The target is a protein-tyrosine-phosphatase from Stentor coeruleus.

Target sequence: MEAYSDSFLTSLHRIDNNLYLGGILGASNSNLISRLRITSIVQILSRDALVKKHKNIRYLEINIDDLPSASISRVIPDAVRFIHRELNNGGVVLIHCAAGVSRSGSIAVAYFMAKYNLSYQAALARVRKGRGCVCPNAGFERQLKAIDVMALRNYMNGSILS

Starting nanobody, numbered sequentially along the chain: QVQLVESGGGLVQAGGSLRLSCAASGFTVSDRIIYWYRQAPGKEREWVAAIDNERDVTEYADSVKGRFTISRDNAKNTVYLQMNSLKPEDTAVYYCYVDYGRSYWGQGTQVTVSA

Predicted structure:
Amino acid sequence: MEAYSDSFLTSLHRIDNNLYLGGILGASNSNLISRLRITSIVQILSRDALVKKHKNIRYLEINIDDLPSASISRVIPDAVRFIHRELNNGGVVLIHCAAGVSRSGSIAVAYFMAKYNLSYQAALARVRKGRGCVCPNAGFERQLKAIDVMALRNYMNGSILS
Amino acid sequence: QVQLVESGGGLVQAGGSLRLSCAASGFTVSDRIIYWYRQAPGKEREWVAAIDNERDVTEYADSVKGRFTISRDNAKNTVYLQMNSLKPEDTAVYYCYVDYGRSYWGQGTQVTVSA
């Protein structure tokens, strides 16, 4: 039954090896962070959000509203490169926003597009296998569909974006 | 304009009950997860309960499980926190919260539980 009350509200879901996706309630749970051995967090929140920072974790902090007019495309290259580098260095990465649906989901989709050379729809389907509620807002979806995947892959691997 | 207004706080003896209301305007409460937080004097604001925007799925902090119930009345565009078996440690300002593109907080309602 998909109706478990703690499946997406408080859960951190594994979407790839050593890569987790979730919302603020799971991300704020120190016992869960420790149990999953999270070493690095990509945190995508509005400026006014209540934020808990855990000790000894490497943060990439992104302030962006979950609005179609907000530019997720501007932050995607650095976010994807951060995830890639932390994972390649043996880390365990959590991507999170408030609900783990739109902002963090968009970053996860972009990462899959770059890592696996996938279309937006194929990447979204892969991310949803780990966390079914992922749903970029309409503006983020348009921006993700417009990604030059090869340029993003090159940037993720340390090349300069052209 | 998104607004959240809490009400229903007050003074109650330990073991008593209170029902808090969070009246929303500028959005429909069934469209987003609604959270209750609380802040005791000198403490950091802490999460208490949440209600999902679909199917009324609810979650609670361990300290309130079995005593507090969050619910939603869509006709009144209002979320409630029913607080039973109150303890002095439940004394706090209670806030409702929503992320509706950006963060919105109510101004809070004081709950005081006397021994």
């Amino acid at each position: 039954m998909e109706a478990y009350s703690d499946s997406f509200l408080t859960s951190l879901h594994r979407i790839d090896n050593n890569l987790y996706l979730g919302g603020i309630l799971g991300a704020s749970n120190s016992n869960l962070i420790s149990r999953l051995r999270i070493t690095s967090i990509v945190q995508i929140l509005s400026r006014d959000a209540l934020v808990k920072k855990h000790k000894n974790i490497r943060y990439l902090e992104i302030n962006i509203d979950d609005l179609p007019s907000a530019s997720i495309s501007r932050v995607i290259p650095d976010a994807v490169r951060f995830i890639h580098r932390e994972l390649n260095n043996g880390g365990v990465v959590l991507i999170h926003c408030a609900a783990g649906v739109s902002r963090s989901g968009s970053i996860a989709v972009a990462y899959f597009m770059a890592k696996y050379n996938l279309s937006y729809q194929a990447a979204l389907a892969r991310v949803r296998k780990g966390r079914g509620c992922v749903c970029p807002n309409a503006g983020f979806e348009r921006q993700l569909k417009a990604i030059d995947v090869m340029a993003l892959r090159n940037y993720m691997n340390g090349s300069i974006l052209s | 304009q998104v607004q959240l207004v809490e009400s229903g706080g007050g003074l109650v003896q330990a073991g008593g009950s209170l029902r808090l209301s969070c009246a929303a305007s500028g959005f429909t409460v069934s469209d987003r997860i609604i959270y209750w937080y609380r802040q005791a004097p000198g403490k950091e604001r802490e999460w208490v309960a949440a209600i999902d925007n679909e199917r009324d799925v609810t979650e609670y902090a361990d300290s309130v499980k079995g005593r507090f119930t969050i619910s939603r009345d869509n006709a009144k565009n209002t979320v409630y926190l029913q607080m039973n078996s109150l303890k002095p440690e439940d004394t706090a300002v209670y806030y409702c919260y929503v992320d509706y593109g950006r963060s919105y907080w109510g101004q809070g309602t004081q709950v005081t539980v006397s021994a």

All structures and binding changes here come from a prediction model's assessment of each variant's interface, not from measurement.

Q: What happens when the nanobody's CDR3 takes the substitution S103E?

A: The variant is predicted to bind much more weakly. In the template, initially the starting design, S103 rests against the target's D48. With glutamate there, the model cannot place the nanobody reliably. A longer, negatively charged side chain beside an aspartate would plausibly be repelled.

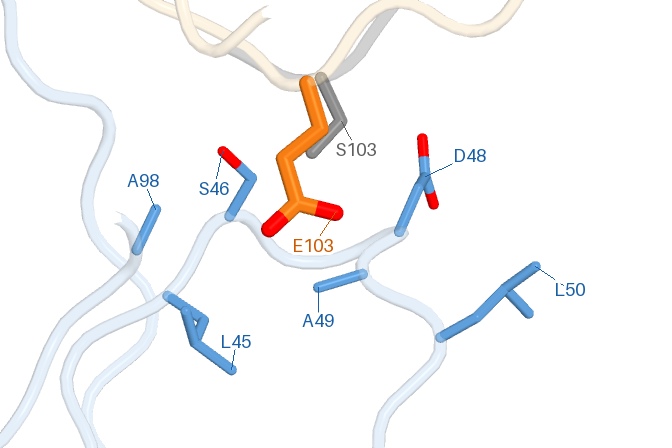
S103E near target D48, A49 and L50, with the old side chain gray, the new one orange and target residues blue. Only one of the repeated predictions is pictured each time, with dashes for its possible hydrogen bonds; the text follows the consensus of the predictions, so the two can differ.

Q: How does S103V fare at the same position?

A: Predicted binding is essentially unchanged. Valine keeps the contact with target D48 and adds target A49, while the nanobody's I33 picks up target A99. A compact, neutral side chain seems acceptable here, but the extra contacts bring no clear benefit, and the template keeps serine.

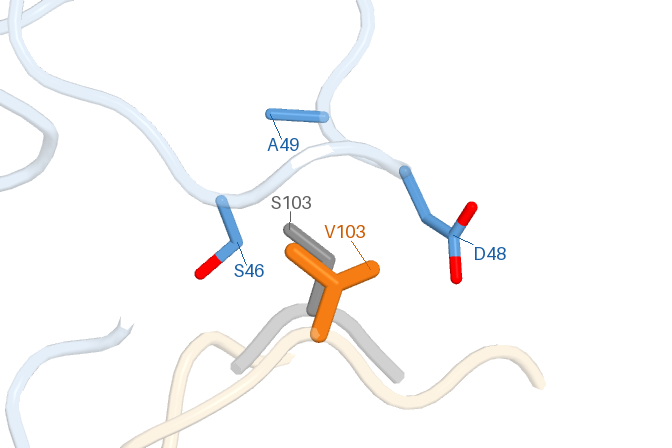
S103V with target S46, D48 and A49.

Q: What about Y35S/R102K, in CDR1 and CDR3?

A: The pair is predicted to impair binding. In the template, Y35 lies against target L25 and R102 against target D65; the variant has no dependable pose. Serine gives up an aromatic ring suited to covering leucine, and lysine keeps the charge but loses arginine's broad, flat tip. Either could be responsible.

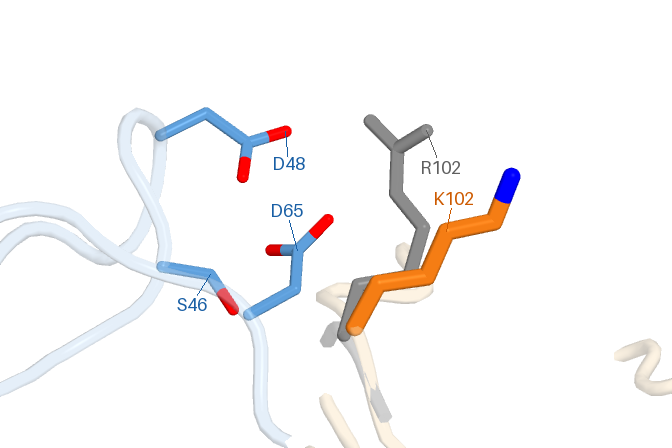
R102K with target S46, D48 and D65.

Q: What does D99S do in CDR3?

A: Predicted binding is sharply reduced. The nanobody's D99 touches target A98 and forms a salt bridge with target R103. Short, neutral serine cannot supply that charge pairing, which likely explains why no convincing complex emerges.

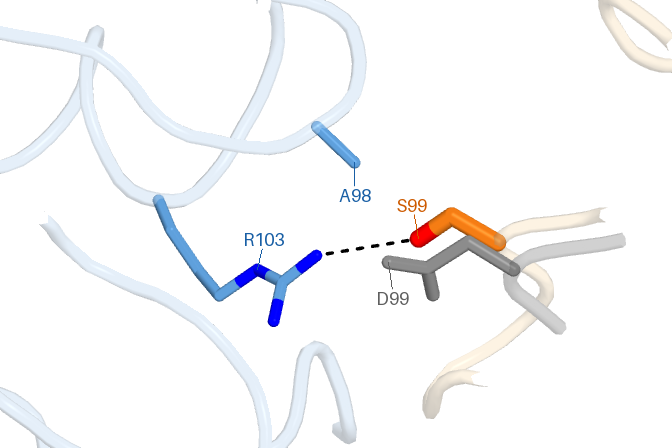
D99S with target A98 and R103.

Q: How does CDR3 respond to G101Q/R102P?

A: This variant is predicted to bind far more weakly. The template's G101 makes a backbone-to-backbone hydrogen bond with target D66, next to where R102 meets target D65. Replacing flexible glycine and adding rigid proline could each distort this stretch, but the variant's pose is too uncertain to show how.

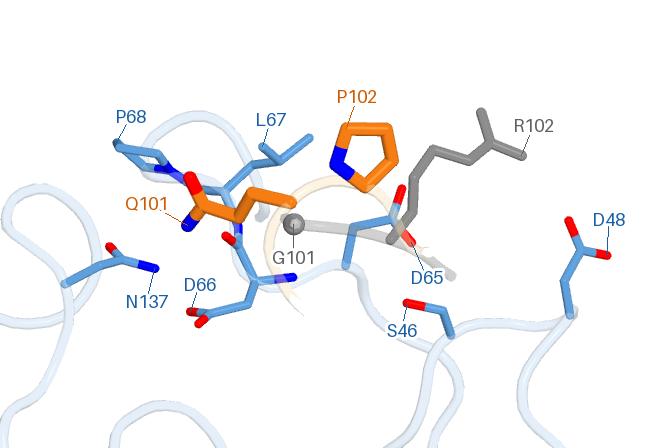
G101Q/R102P laid onto the template's pose, near target D65, D66 and L67.

Q: What is the effect of A50G, in CDR2?

A: It is predicted to impair binding severely. The nanobody's A50 only grazes target L9 and L25, and the glycine variant cannot be docked with confidence. Such light contacts hardly explain so large a loss. The methyl group may support neighboring interface residues, or glycine may loosen the strand.

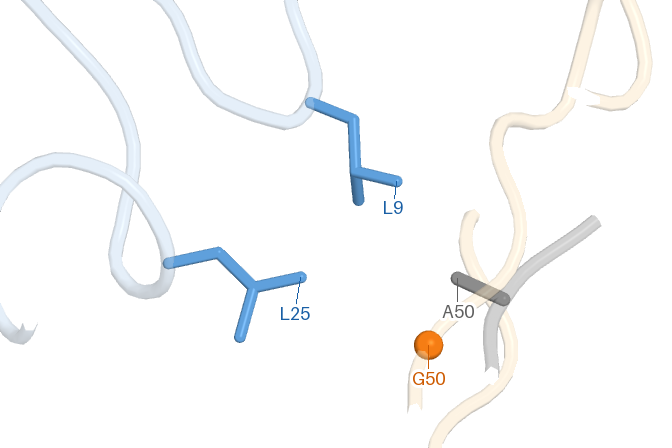
A50G with target L9 and L25.

Q: Back in CDR3, what does S103D give?

A: Predicted binding is greatly reduced. Where serine sat against target D48, aspartate leaves the model without a trustworthy arrangement. Both acidic residues impair predicted binding while valine, similar in size to aspartate, does not, which points to charge repulsion.

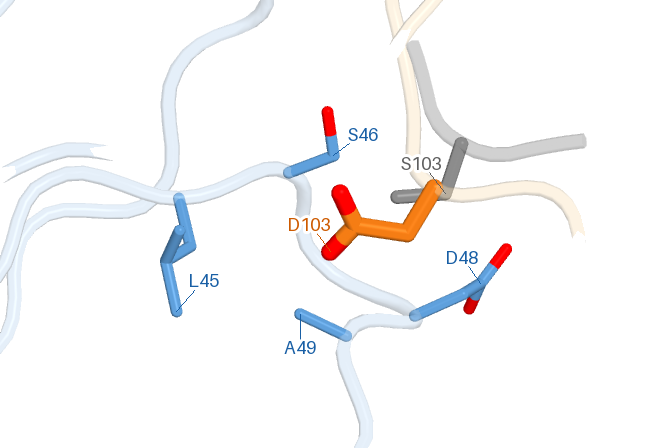
S103D with target S46, D48 and A49.

Q: And if the nanobody carries D99P?

A: It is predicted to bind much more weakly, and its position on the target is unresolved. Proline, like serine, cannot form the salt bridge to target R103. It also constrains the backbone near target A98, though the missing charge is what the two variants share.

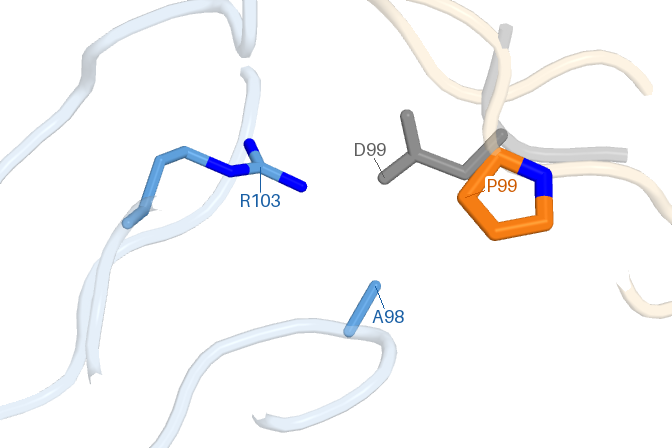
D99P with target A98 and R103.

Q: What follows from combining Y35N/D99A?

A: Predicted binding is heavily reduced, with no reliable pose. Asparagine is a small, polar replacement for the ring against target L25, and alanine offers target R103 no charge. The other D99 variants suggest that losing the aspartate could suffice, so little can be concluded about Y35N.

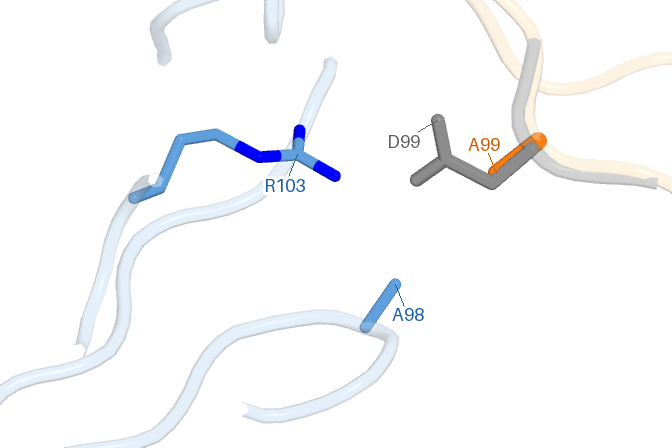
D99A laid onto the template's pose, with target A98 and R103.

Q: How does the CDR3 pair G101N/S103L perform?

A: It is predicted to impair binding strongly, and the model settles on no clear complex. Asparagine might disturb the backbone hydrogen bond that G101 makes with target D66. Leucine might be too bulky beside target D48, where the smaller valine fitted. Their effects cannot be separated.

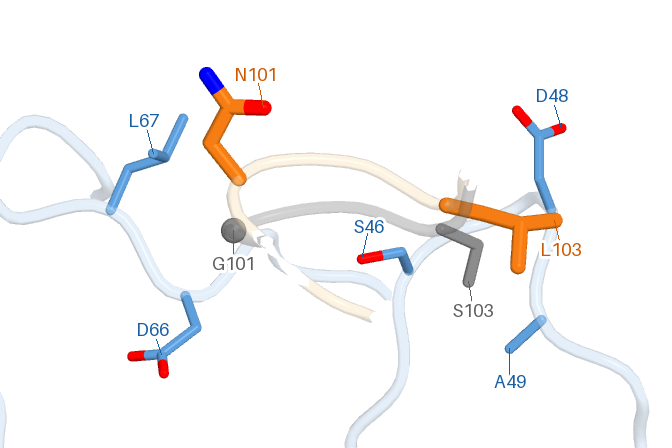
G101N/S103L laid onto the template's pose, near target D48, A49 and D66.

Q: What does R102L do by itself?

A: The variant is predicted to bind more weakly. Arginine lay against target D65, whereas the leucine variant's contacts cannot be read with confidence. A long, positive side chain probably suits this acidic patch better than a hydrophobic one. Charge may not be everything, since the variant containing lysine also lost ground, albeit with a second substitution.

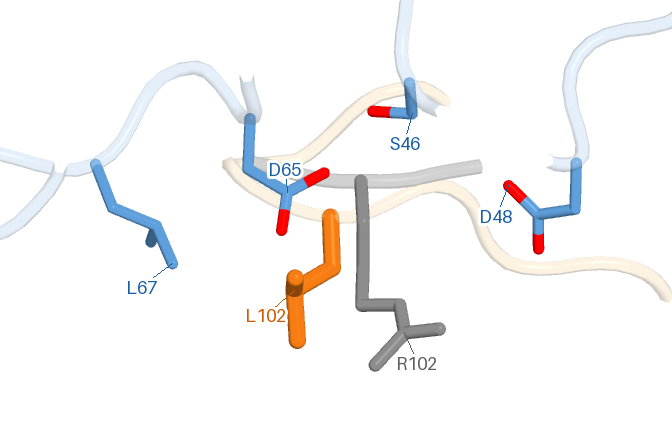
R102L with target D48, D65 and L67.

Q: What comes of E54R/Y97F, in CDR2 and CDR3?

A: Predicted binding is improved, and this variant becomes the template. Position 54 has no persistent target contact as either glutamate or arginine. Y97 brushed target A49, while F97, lacking the hydroxyl, makes no lasting contact. The new interaction comes from the nanobody's R55, which now lies against target F8. A subtle shift of CDR2 could account for that, but neither substitution can be credited alone.

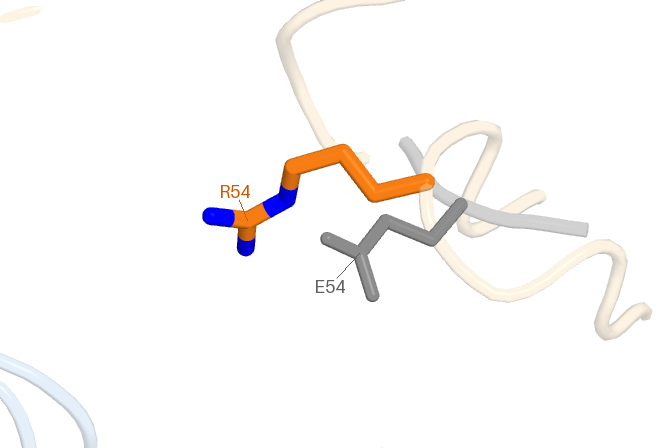
E54R, with no target residue close enough to be drawn.

Q: With E54R/Y97F in place, what does R32D do in CDR1?

A: The variant is predicted to bind much more tightly, and R32D joins the template. Neither arginine nor aspartate touches the target consistently, so contacts do not explain the gain. Reversing the charge might alter longer-range electrostatics or the way the nanobody's loops sit together.

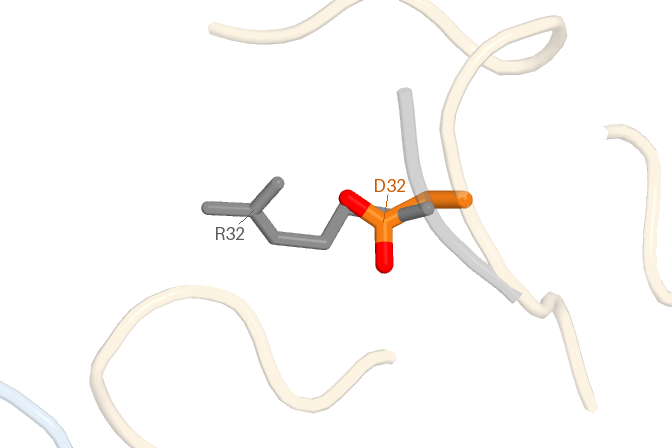
R32D, with no target residue near enough to be shown.

Q: How does this template take S103A?

A: Predicted binding is markedly reduced, by a large margin. Serine now touches both target D48 and A49, and alanine does the same. Elsewhere, the nanobody's framework residue E44 loses its salt bridge to target K52. Alanine may fill the site less well than serine or, in the earlier template, valine, but the local contacts do not reveal the cause.

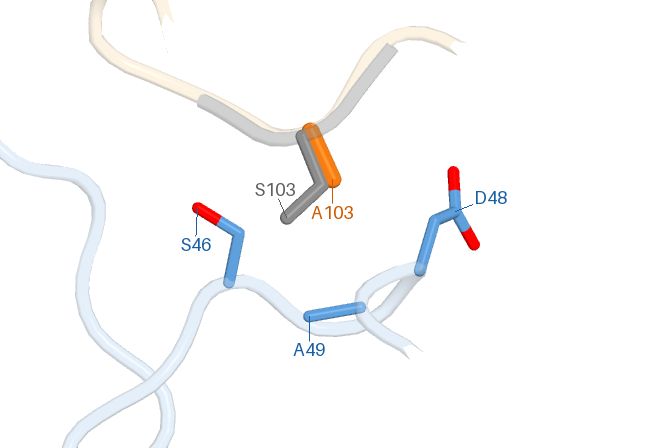
S103A with target S46, D48 and A49.

Q: What does V57I change in CDR2?

A: Predicted binding stays about the same, so the template keeps valine. V57 only skims target S7 and L9, while the larger isoleucine settles against L9, a natural hydrophobic partner. Meanwhile the nanobody's E44 loses both its packing and its salt bridge with target K52. These effects may cancel, or both may be minor; either way, losing that bridge need not be very costly.

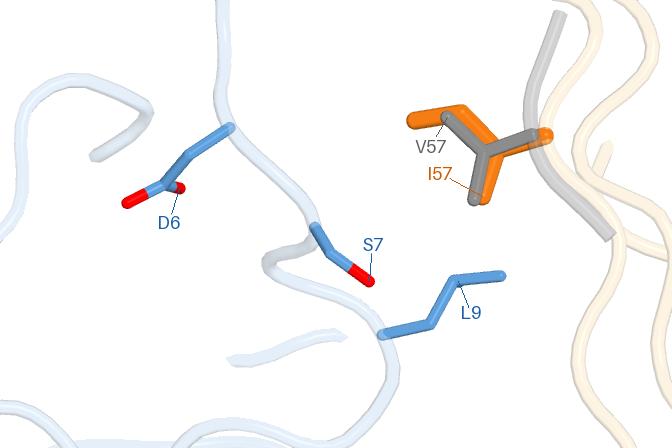
V57I with target D6, S7 and L9.

Q: What happens with D56G/S103A, in CDR2 and CDR3?

A: The pair is predicted to impair binding and is not carried forward. Position 56 has no regular target contact before or after, and A103 still touches target D48 and A49. The nanobody's R45 gains contact with target L50, while its E44 again loses the salt bridge to target K52. The decline is smaller than with S103A alone, so D56G may compensate in part, though it is never tested with serine at 103.

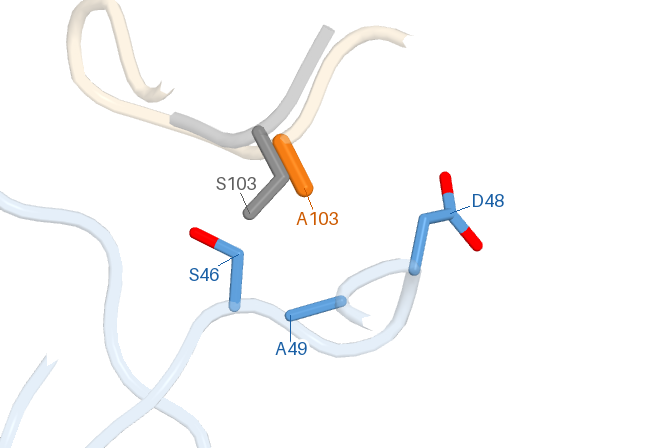
S103A in the D56G/S103A variant, with target S46, D48 and A49.

The best design overall is R32D/E54R/Y97F. It is predicted to bind much more tightly than the starting nanobody, with moderate confidence in its modelled interface.

Its sequence is: QVQLVESGGGLVQAGGSLRLSCAASGFTVSDDIIYWYRQAPGKEREWVAAIDNRRDVTEYADSVKGRFTISRDNAKNTVYLQMNSLKPEDTAVYYCFVDYGRSYWGQGTQVTVSA

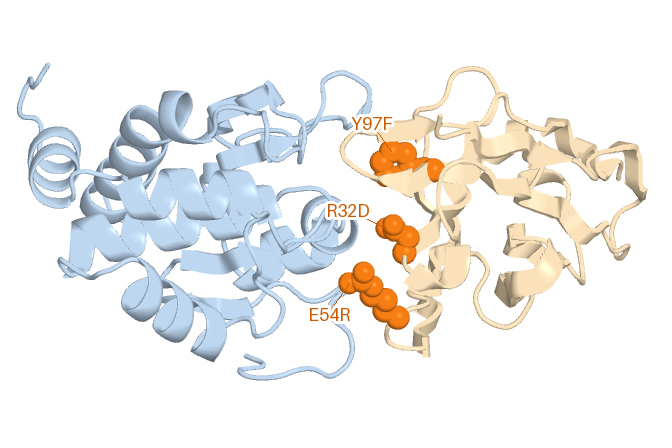
The whole final complex, with the target pale blue, the nanobody pale orange and the side chains that differ from the start as orange spheres.

For this target, the predictions favor preserving CDR3's contacts. The nanobody needs an acidic side chain at 99, where aspartate pairs with target R103. Arginine is preferred at 102, against target D65. Glycine at 101, whose backbone bonds to target D66, is the safest choice, although it is only replaced in pairs. Position 103, beside target D48 and A49, suits serine and tolerated valine in the starting design.

Around that loop, the modelled interface covers the target's hydrophobic side chains. The nanobody's Y35 and W47 meet target L25, its I33, D52 and E59 meet target L9, and its R55 meets target F8. Nanobody W105 lies on target L50 and hydrogen-bonds to the backbone of target D48. At the edges, nanobody E59 hydrogen-bonds to target S7, and nanobody E44 pairs with target K52. Most of these positions are not varied, so their importance is inferred from the structure.

The predictions disfavor removing the nanobody's charge at 99, placing an acid or alanine at 103, leucine at 102, or glycine at 50. They favor D32 and the R54/F97 pair, none of which steadily touches the target, whereas added contacts at 57 and 103 bring no clear predicted gain.